# Side-chain swaps in a minibinder against a Bacillaceae phosphoglycerate kinase

Our target was a Bacillaceae protein annotated as phosphoglycerate kinase, possibly a single domain of it. The site was built mostly from helices and loops, with charged side chains scattered among small and hydrophobic ones.

Here is the target sequence: MRIGFIRHGRTSWNKDRRAQGSSDIHLDQDGRKEAEKLAQHLDRNEWSVIVSSHLARAKQTADIIAETLGIEVLIDQRLREASGGMIEGTTEQERIEKWGENWRALDLGIEAEEIVVARAREAITEFEENFHGKNILIVSHGSFLRHYFKSALPTLNHDSHLFNTSLTIVEKQNDDWVNVVYNSTPHLNQ

And here is the starting minibinder, 66 residues long: MYPDINPKEFEFFYKLAMRKARAAGIEVSDEDILEMYEEYLAIPEDPEGGAMTKVIDEFLERKRRR

The predicted pose of the binder on its target:
């Protein structure tokens, strides 16, 4: 069984370096093009289903890919981005100006890493059982995926930020997930 | 050759880098700060990462250890 993890395409808030979290920001025009390029790169005979976050930027990415591959999109809210609390809509400059350099040490309502990891593990374990013997795509968000990979793929470099429409593929081997590709964007070099 | 640098962001970054270097007791040149800013611009937009402060702190740590 293989799982392909996809970070959603670009939004205007990605372009402006604004925290998105639970805010329901849509793909921008370039984000739609990124998803189209990824869809053309994927082998339609390899992937059986897409499971997506319910947030618009993820669902829109999934819908574009699914149309090209001719596969079903399922929604699971557990795949949503880490909630940003008070930092949603802000740039790092705005956060530093408002709360100082150590704003991360304040309780600003940001969803804790361990909470994100718990819901990620619950969801992905359920998908493994429900889609046993199939290859699935998961469309989710930057912080969600980084937290999950840090927990589930301890041999990878977890400090790398994921690119929009990046593809990370893992394969189940003897009860372990083995990484095949990580944070891959060959489709953006066209 | 230097492309579309946002002047307001760069001015903010410059002041932040100078303040952090002074607090750490580390001397930095204008060339050092430009290198930090280029490293920052290369990082994908991920607000969870805190890229400005991370880039500056890691650069200063490298300069201290040299």

Every structure and every effect on binding came from computation, not experiment.

At the start, the binder's first helix lay against target Gln93, Ile96, Glu97 and Glu101. Its second helix ended beside target Arg17, the following loop ran past target Arg7, Ala19, Arg146 and His161, and its third helix began at target Glu92. A script made each variant from the best design so far.

1. Predicted binding strength for p.Glu48Ser seemed level with the starting design, which stayed. In the binder's loop, glutamate had made a salt bridge with target Arg146 and a backbone hydrogen bond to target Arg104. Serine offered only a hydrogen bond to Arg146, so a charge here was apparently dispensable.

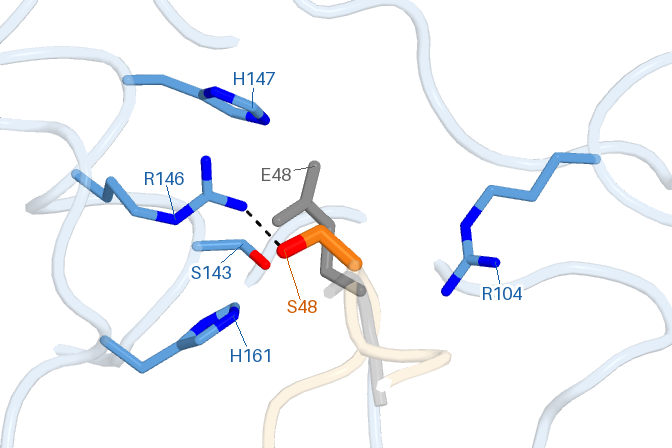
The swap p.Glu48Ser, with the old side chain gray, the new one orange, and target residues including Arg104 and Arg146 blue. Dashes in these pictures mark polar contacts in a single prediction; the text goes by what most predictions agree on, which may be fewer bonds.

2. With p.Phe12Asn and p.Thr53Arg together, binding was expected to fall sharply, and both were dropped. Binder Phe12, in the first helix, had rested against target Gln93, Ile96 and Glu97, while binder Thr53, in the third, had a backbone hydrogen bond to target Glu92. The variant could not be placed reliably, and neither swap could be singled out.

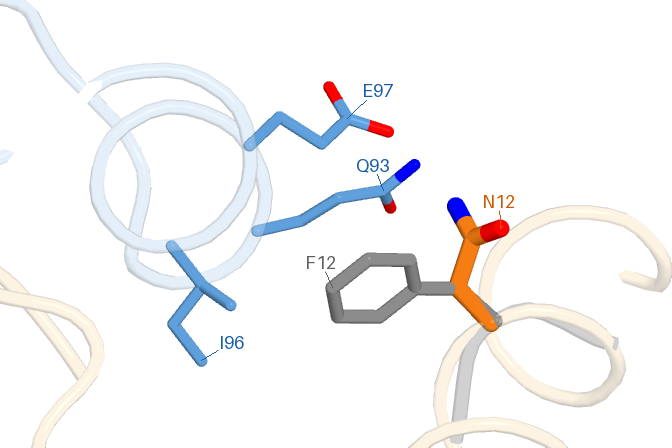
The swap p.Phe12Asn, laid onto the earlier pose, beside target Gln93, Ile96 and Glu97.

3. The calculation placed p.Tyr40Asn about level with the starting design, so it was left behind. In the binder's second helix, tyrosine had leaned on target Arg17, whereas asparagine only grazed target Arg17 and Glu92. Binder Glu9 gained a salt bridge with that arginine, which may have compensated.

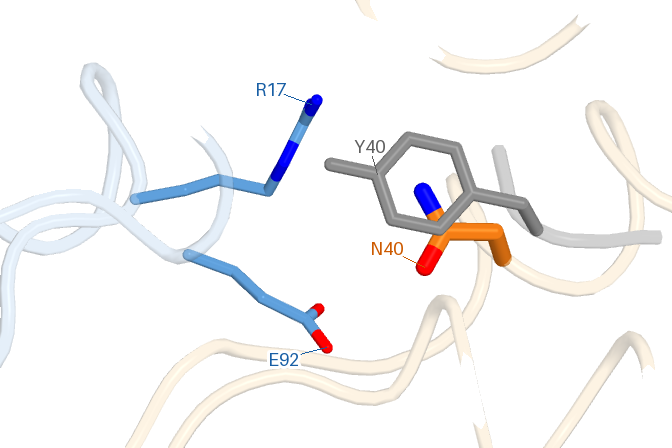
The swap p.Tyr40Asn with target Arg17 and Glu92.

4. Honestly, p.Pro44Asn with p.Glu48Gln looked like a step backward in the prediction, and was discarded. Binder Pro44 had nestled against target His161 and Phe163, but asparagine merely brushed target Arg7. Binder Gln48 lay against target Ile110, without the old bonds to target Arg104 and Arg146. Since serine had been tolerated at 48, losing proline was the likelier cause, though this pair could not prove it.

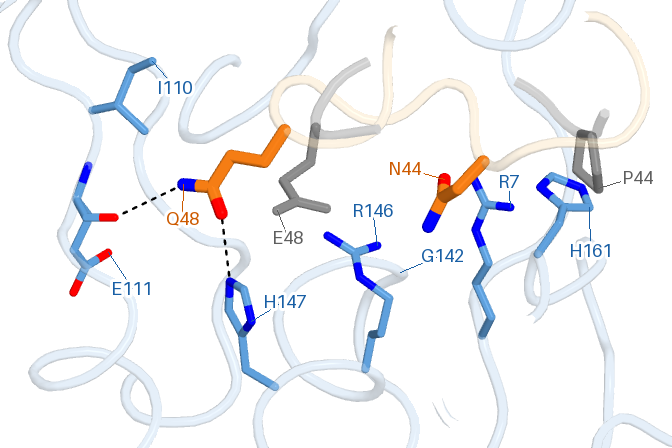
The swaps p.Glu48Gln and p.Pro44Asn among target Arg7, Ile110, Arg146 and His161.

5. Modelled binding strength for p.Phe12His seemed far lower than for the starting design, so phenylalanine stayed. With this swap alone, no trustworthy binding arrangement emerged. Histidine is also a flat ring, but smaller and more polar, which suggested that target Ile96 and the carbon stems of target Gln93 and Glu97 needed a hydrophobic cover.

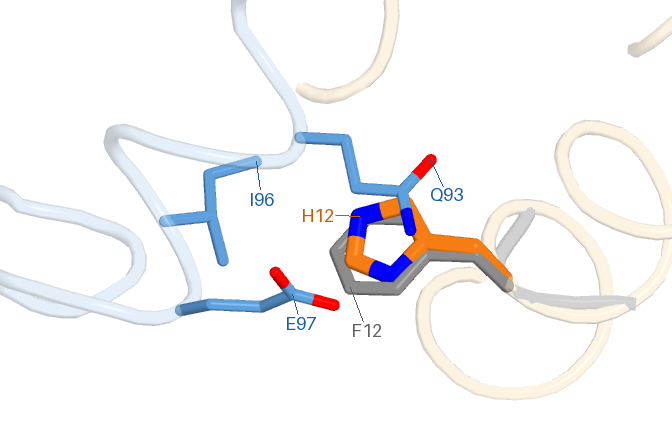
The swap p.Phe12His, laid onto the earlier pose, beside target Gln93, Ile96 and Glu97.

6. Once p.Glu45Ser and p.Gly49Ser entered the loop, binding was expected to increase, and this became the best design so far. Binder Ser45 kept the backbone hydrogen bond to target Arg7 and settled against target Asn14 instead of Arg17. Binder Ser49, like the glycine, hardly met the target, while binder Pro47 gained a backbone hydrogen bond to target Arg95. Perhaps the loop sat better, but the credit belonged to the pair.

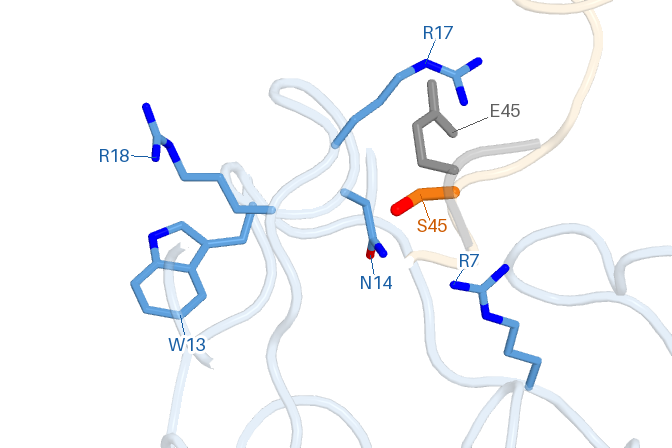
The swap p.Glu45Ser near target Arg7, Asn14 and Arg17.

7. Computation put the trio p.Tyr40His, p.Asp46Ser and p.Pro47Glu below the best design so far, and none was kept. Binder His40 retained a backbone hydrogen bond to target Arg17 without tyrosine's packing, and binder Ser46 lacked aspartate's salt bridge with target Arg146. Binder position 47 traded target Ala19 and Arg95 for a hydrogen bond to target Gln20, bringing its new negative charge close to target Glu81. Removing an attraction while adding a repulsion plausibly hurt.

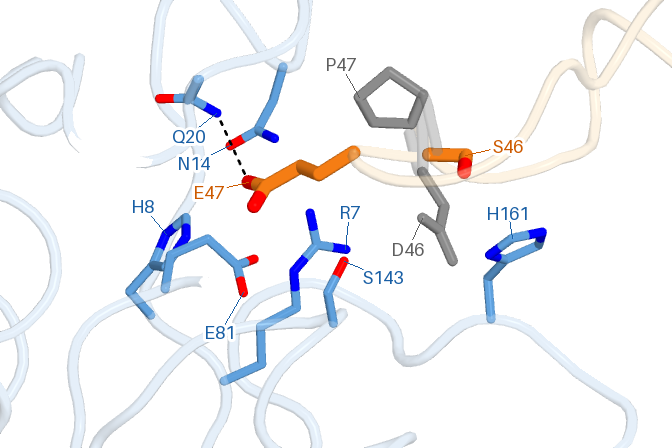
The swaps p.Pro47Glu and p.Asp46Ser with target Gln20, Glu81 and His161.

8. In the model, p.Thr53Ile looked like a wash, so threonine remained. Isoleucine preserved the third helix's backbone hydrogen bond to target Glu92 and added packing against target Ile96 and Glu101. Meanwhile, binder Pro47 lost its bond to target Arg95, so gains and losses may have cancelled.

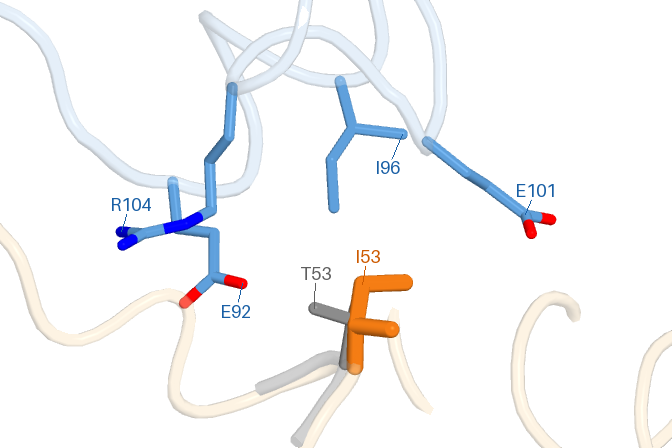
The swap p.Thr53Ile among target Glu92, Ile96 and Glu101.

9. Predicted binding strength for p.Pro44Glu seemed lower than for the best design so far, and proline stayed. Its ring had fitted against target His161, Leu162 and Phe163, whereas glutamate scarcely reached that histidine. Binder Ser45 also lost its packing against target Asn14. A flexible, charged side chain was apparently a poor match for this largely nonpolar patch.

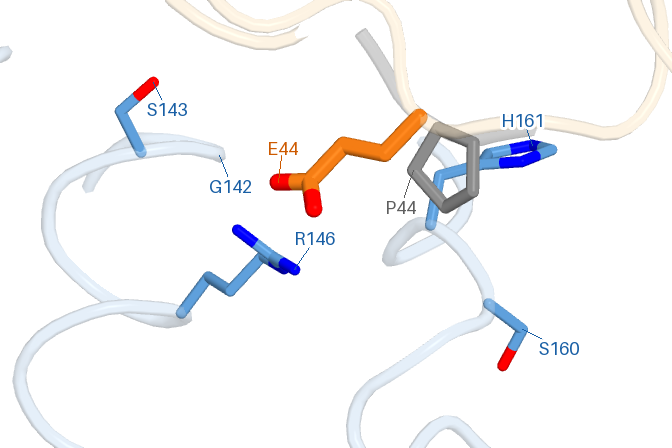
The swap p.Pro44Glu, with the old binder laid onto the new pose, near target Arg146, Ser160 and His161.

10. With p.Ser49Asp, binding was expected to stay level with the best design so far, which was retained. Serine in the binder's loop had only skimmed target Arg104 and His161, and aspartate likewise skimmed the arginine. Opposite charges were neighbours, then, but no salt bridge came of it.

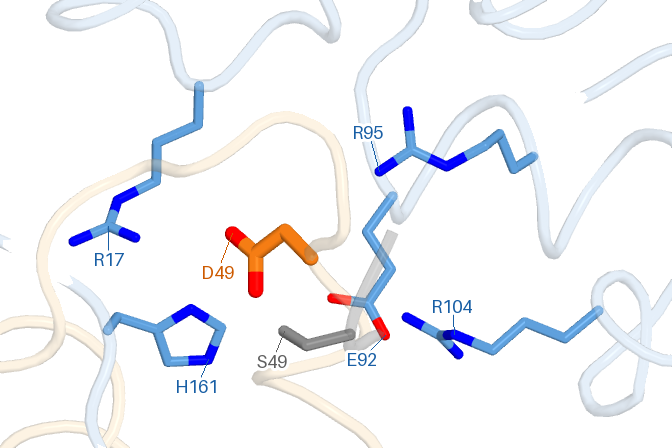
The swap p.Ser49Asp near target Arg95, Arg104 and His161.

11. The calculation placed p.Tyr40Lys with p.Lys54Tyr far below the best design so far, and both were dropped. Binder Tyr40 had lain against target Arg17, and binder Lys54, in the third helix, had formed a salt bridge with target Asp159. Putting lysine beside arginine or removing that bridge could have hurt, but without a dependable structure these remained guesses.

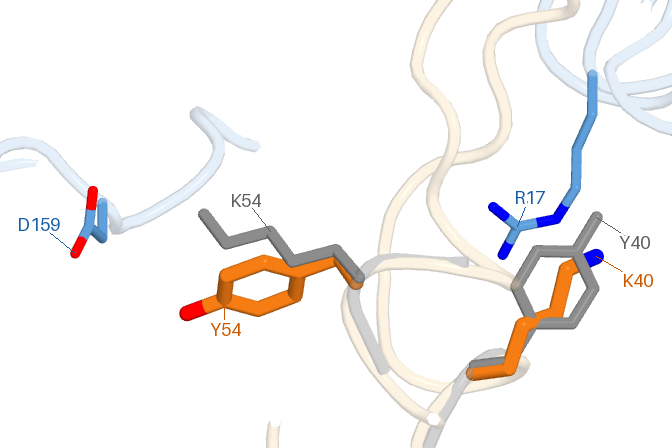
The swaps p.Tyr40Lys and p.Lys54Tyr, laid onto the earlier pose, with target Arg17 and Asp159.

12. Frankly, combining p.Met18Arg, p.Ser45Asp and p.Ser49Asp looked like a wash in the prediction, and nothing carried forward. Position 18, in the binder's first helix, had no lasting target contact either way. Binder Asp45 added a salt bridge with target Arg7 and a hydrogen bond to target Asn14, and binder Asp49 bonded to target His161. These richer contacts did not explain the flat result.

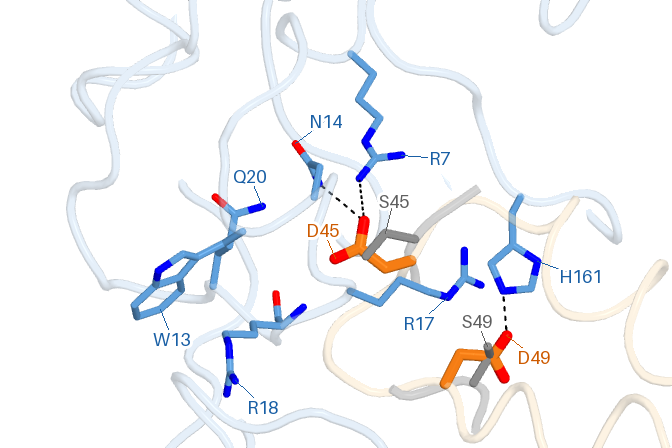
The swaps p.Ser45Asp and p.Ser49Asp with target Arg7, Asn14, Arg17 and His161.

13. Computed binding strength for p.Phe12Arg with p.Ala51Tyr seemed far lower than for the best design so far, and the pair was discarded. Binder Phe12 had covered the patch around target Ile96, and binder Ala51 had a backbone hydrogen bond to target Glu92. Afterward, the binder's placement was uncertain. That fitted the trouble with polar residues at 12, although the tyrosine may have contributed.

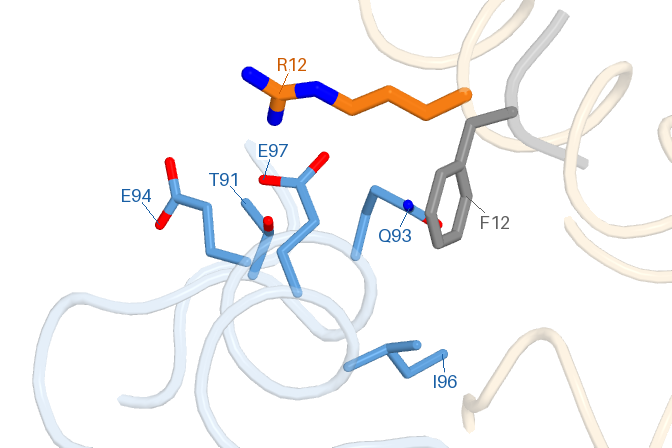
The swap p.Phe12Arg beside target Gln93, Ile96 and Glu97.

14. Once p.Arg19Leu and p.Leu41Tyr were made, binding was expected to decrease, so the best design so far stood. In the binder's first helix, Arg19 had formed a salt bridge with target Glu101, and leucine found no stable partner. In its second, Tyr41 lay against target Arg17 in place of a backbone hydrogen bond. Either lost polar link might have mattered.

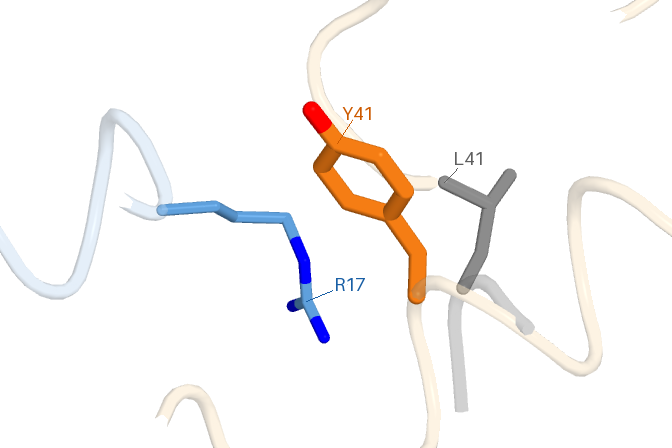
The swap p.Leu41Tyr beside target Arg17.

15. Modelling ranked p.Phe12Val, p.Arg19Glu and p.Ser49Leu together below the best design so far, and none was adopted. Binder Val12 still touched target Gln93, Ile96 and Glu97, consistent with hydrophobic character preserving that contact. Binder Leu49 gained packing against target Arg146 and His161, but binder Glu19 could not bridge to target Glu101. That missing bridge was again a suspect, as was valine's smaller size.

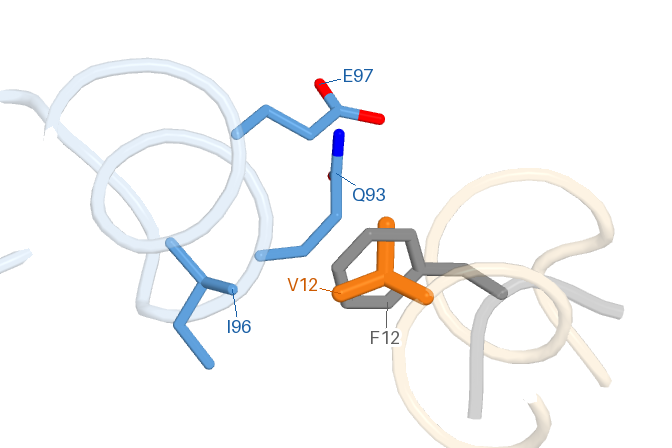
The swap p.Phe12Val with target Gln93, Ile96 and Glu97.

16. Honestly, p.Pro47Leu looked like an improvement in the prediction, and it became the best design so far. Proline had touched target Ala19, with a backbone hydrogen bond to target Arg95. Leucine reached from the binder's loop to target Ala19, Gly21, Glu81, Ala82, Gly84 and Ile87, with a backbone hydrogen bond to target Ser143. It seemed to fill a pocket lined largely by small or nonpolar residues, outweighing contacts lost elsewhere.

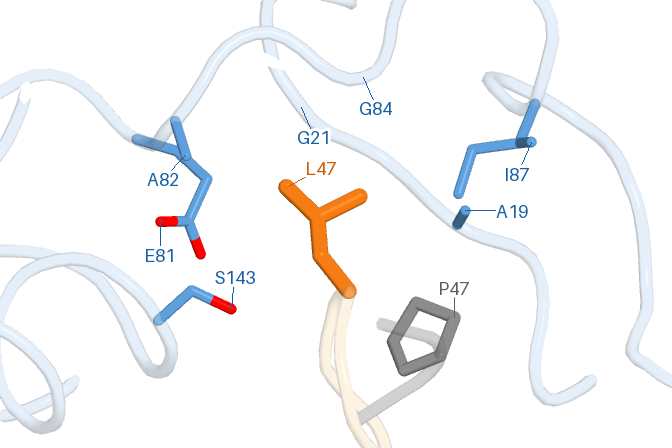
The swap p.Pro47Leu among target Ala19, Gly21, Glu81, Ala82, Gly84, Ile87 and Ser143.

17. Predicted binding strength for p.Ser45Ala, p.Gly50Asn and p.Ala51Leu together seemed higher than for the best design so far, and all were carried forward. Binder Ala45 kept the backbone hydrogen bond to target Arg7 but let go of target Asn14 and Arg17. Binder positions 50 and 51 had made only glancing contacts. Now Asn50 rested on target Arg104, while Leu51 met target His161 and made a backbone hydrogen bond to target Glu92. Fuller packing may have helped, though no swap was isolated.

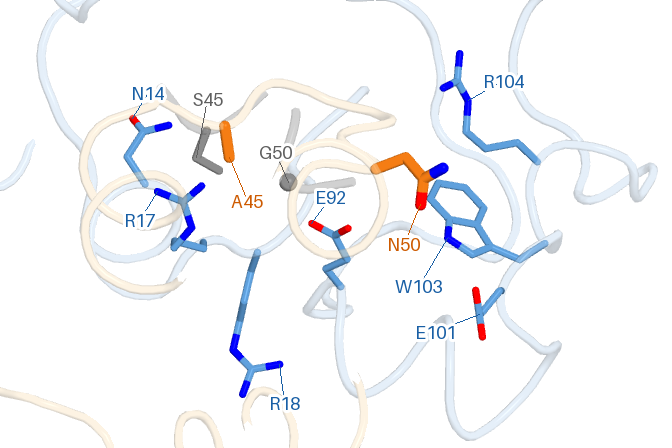
The swaps p.Ser45Ala and p.Gly50Asn near target Asn14, Arg17, Glu92 and Arg104.

18. With p.Leu16Val, binding was expected to decrease relative to the best design so far, so leucine stayed. From the binder's first helix it had pressed against target Glu101, which valine hardly reached. Binder Tyr40 also lost a hydrogen bond to target Arg17. Valine was probably too short, and its branching near the backbone generally suits helices less well.

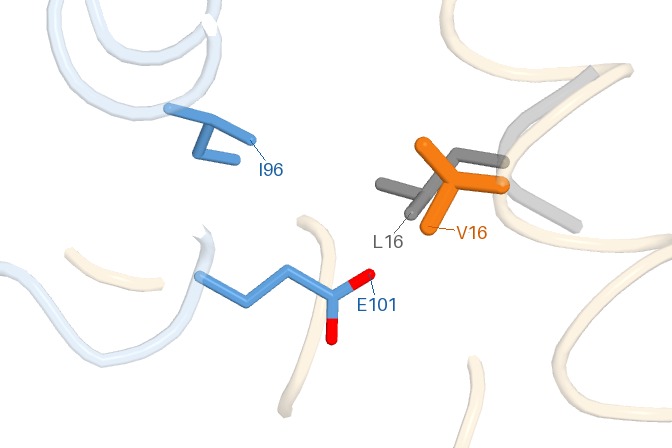
The swap p.Leu16Val beside target Ile96 and Glu101.

The overall best was variant 17, predicted to bind far better than the start, with a confidently modelled interface. Relative to the start, it carried p.Glu45Ala, p.Pro47Leu, p.Gly49Ser, p.Gly50Asn and p.Ala51Leu.

Here is its sequence: MYPDINPKEFEFFYKLAMRKARAAGIEVSDEDILEMYEEYLAIPADLESNLMTKVIDEFLERKRRR

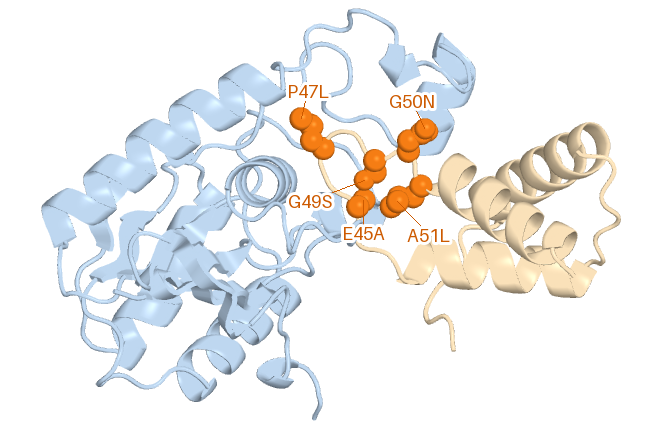
The whole final complex, with the target pale blue, the binder pale orange, and side chains that differ from the start as orange spheres.

So what did this target want from a binder? On the binder's first helix, the predictions favored a large hydrophobic ring at 12, over target Ile96, and leucine's reach at 16. Binder Arg19 and Lys20 supplied positive charge beside target Glu101, although the arginine was only changed alongside other residues and the lysine was never tested.

In the binder's loop, they favored proline at 44, against target His161, Leu162 and Phe163, and leucine at 47, in the pocket by target Ala82, Gly84 and Ile87. With less certainty, because the swaps came in groups, they favored aspartate at 46 facing target Arg146, a small residue at 45, and asparagine and leucine at 50 and 51. Backbone hydrogen bonds to target Arg7, Arg17, Glu92, Arg95 and Ser143 accompanied that packing. Binder positions 40, 48, 49 and 53 each tolerated a lone swap without benefiting.

Above all, the predictions argued against a polar residue at binder position 12. They also disfavored shortening 16 to valine, putting glutamate at 44 and, more tentatively, placing an acid beside target Glu81. Extra polar contacts did not reliably raise predicted affinity, and the clearest support went to hydrophobic side chains that fitted the surface in front of them.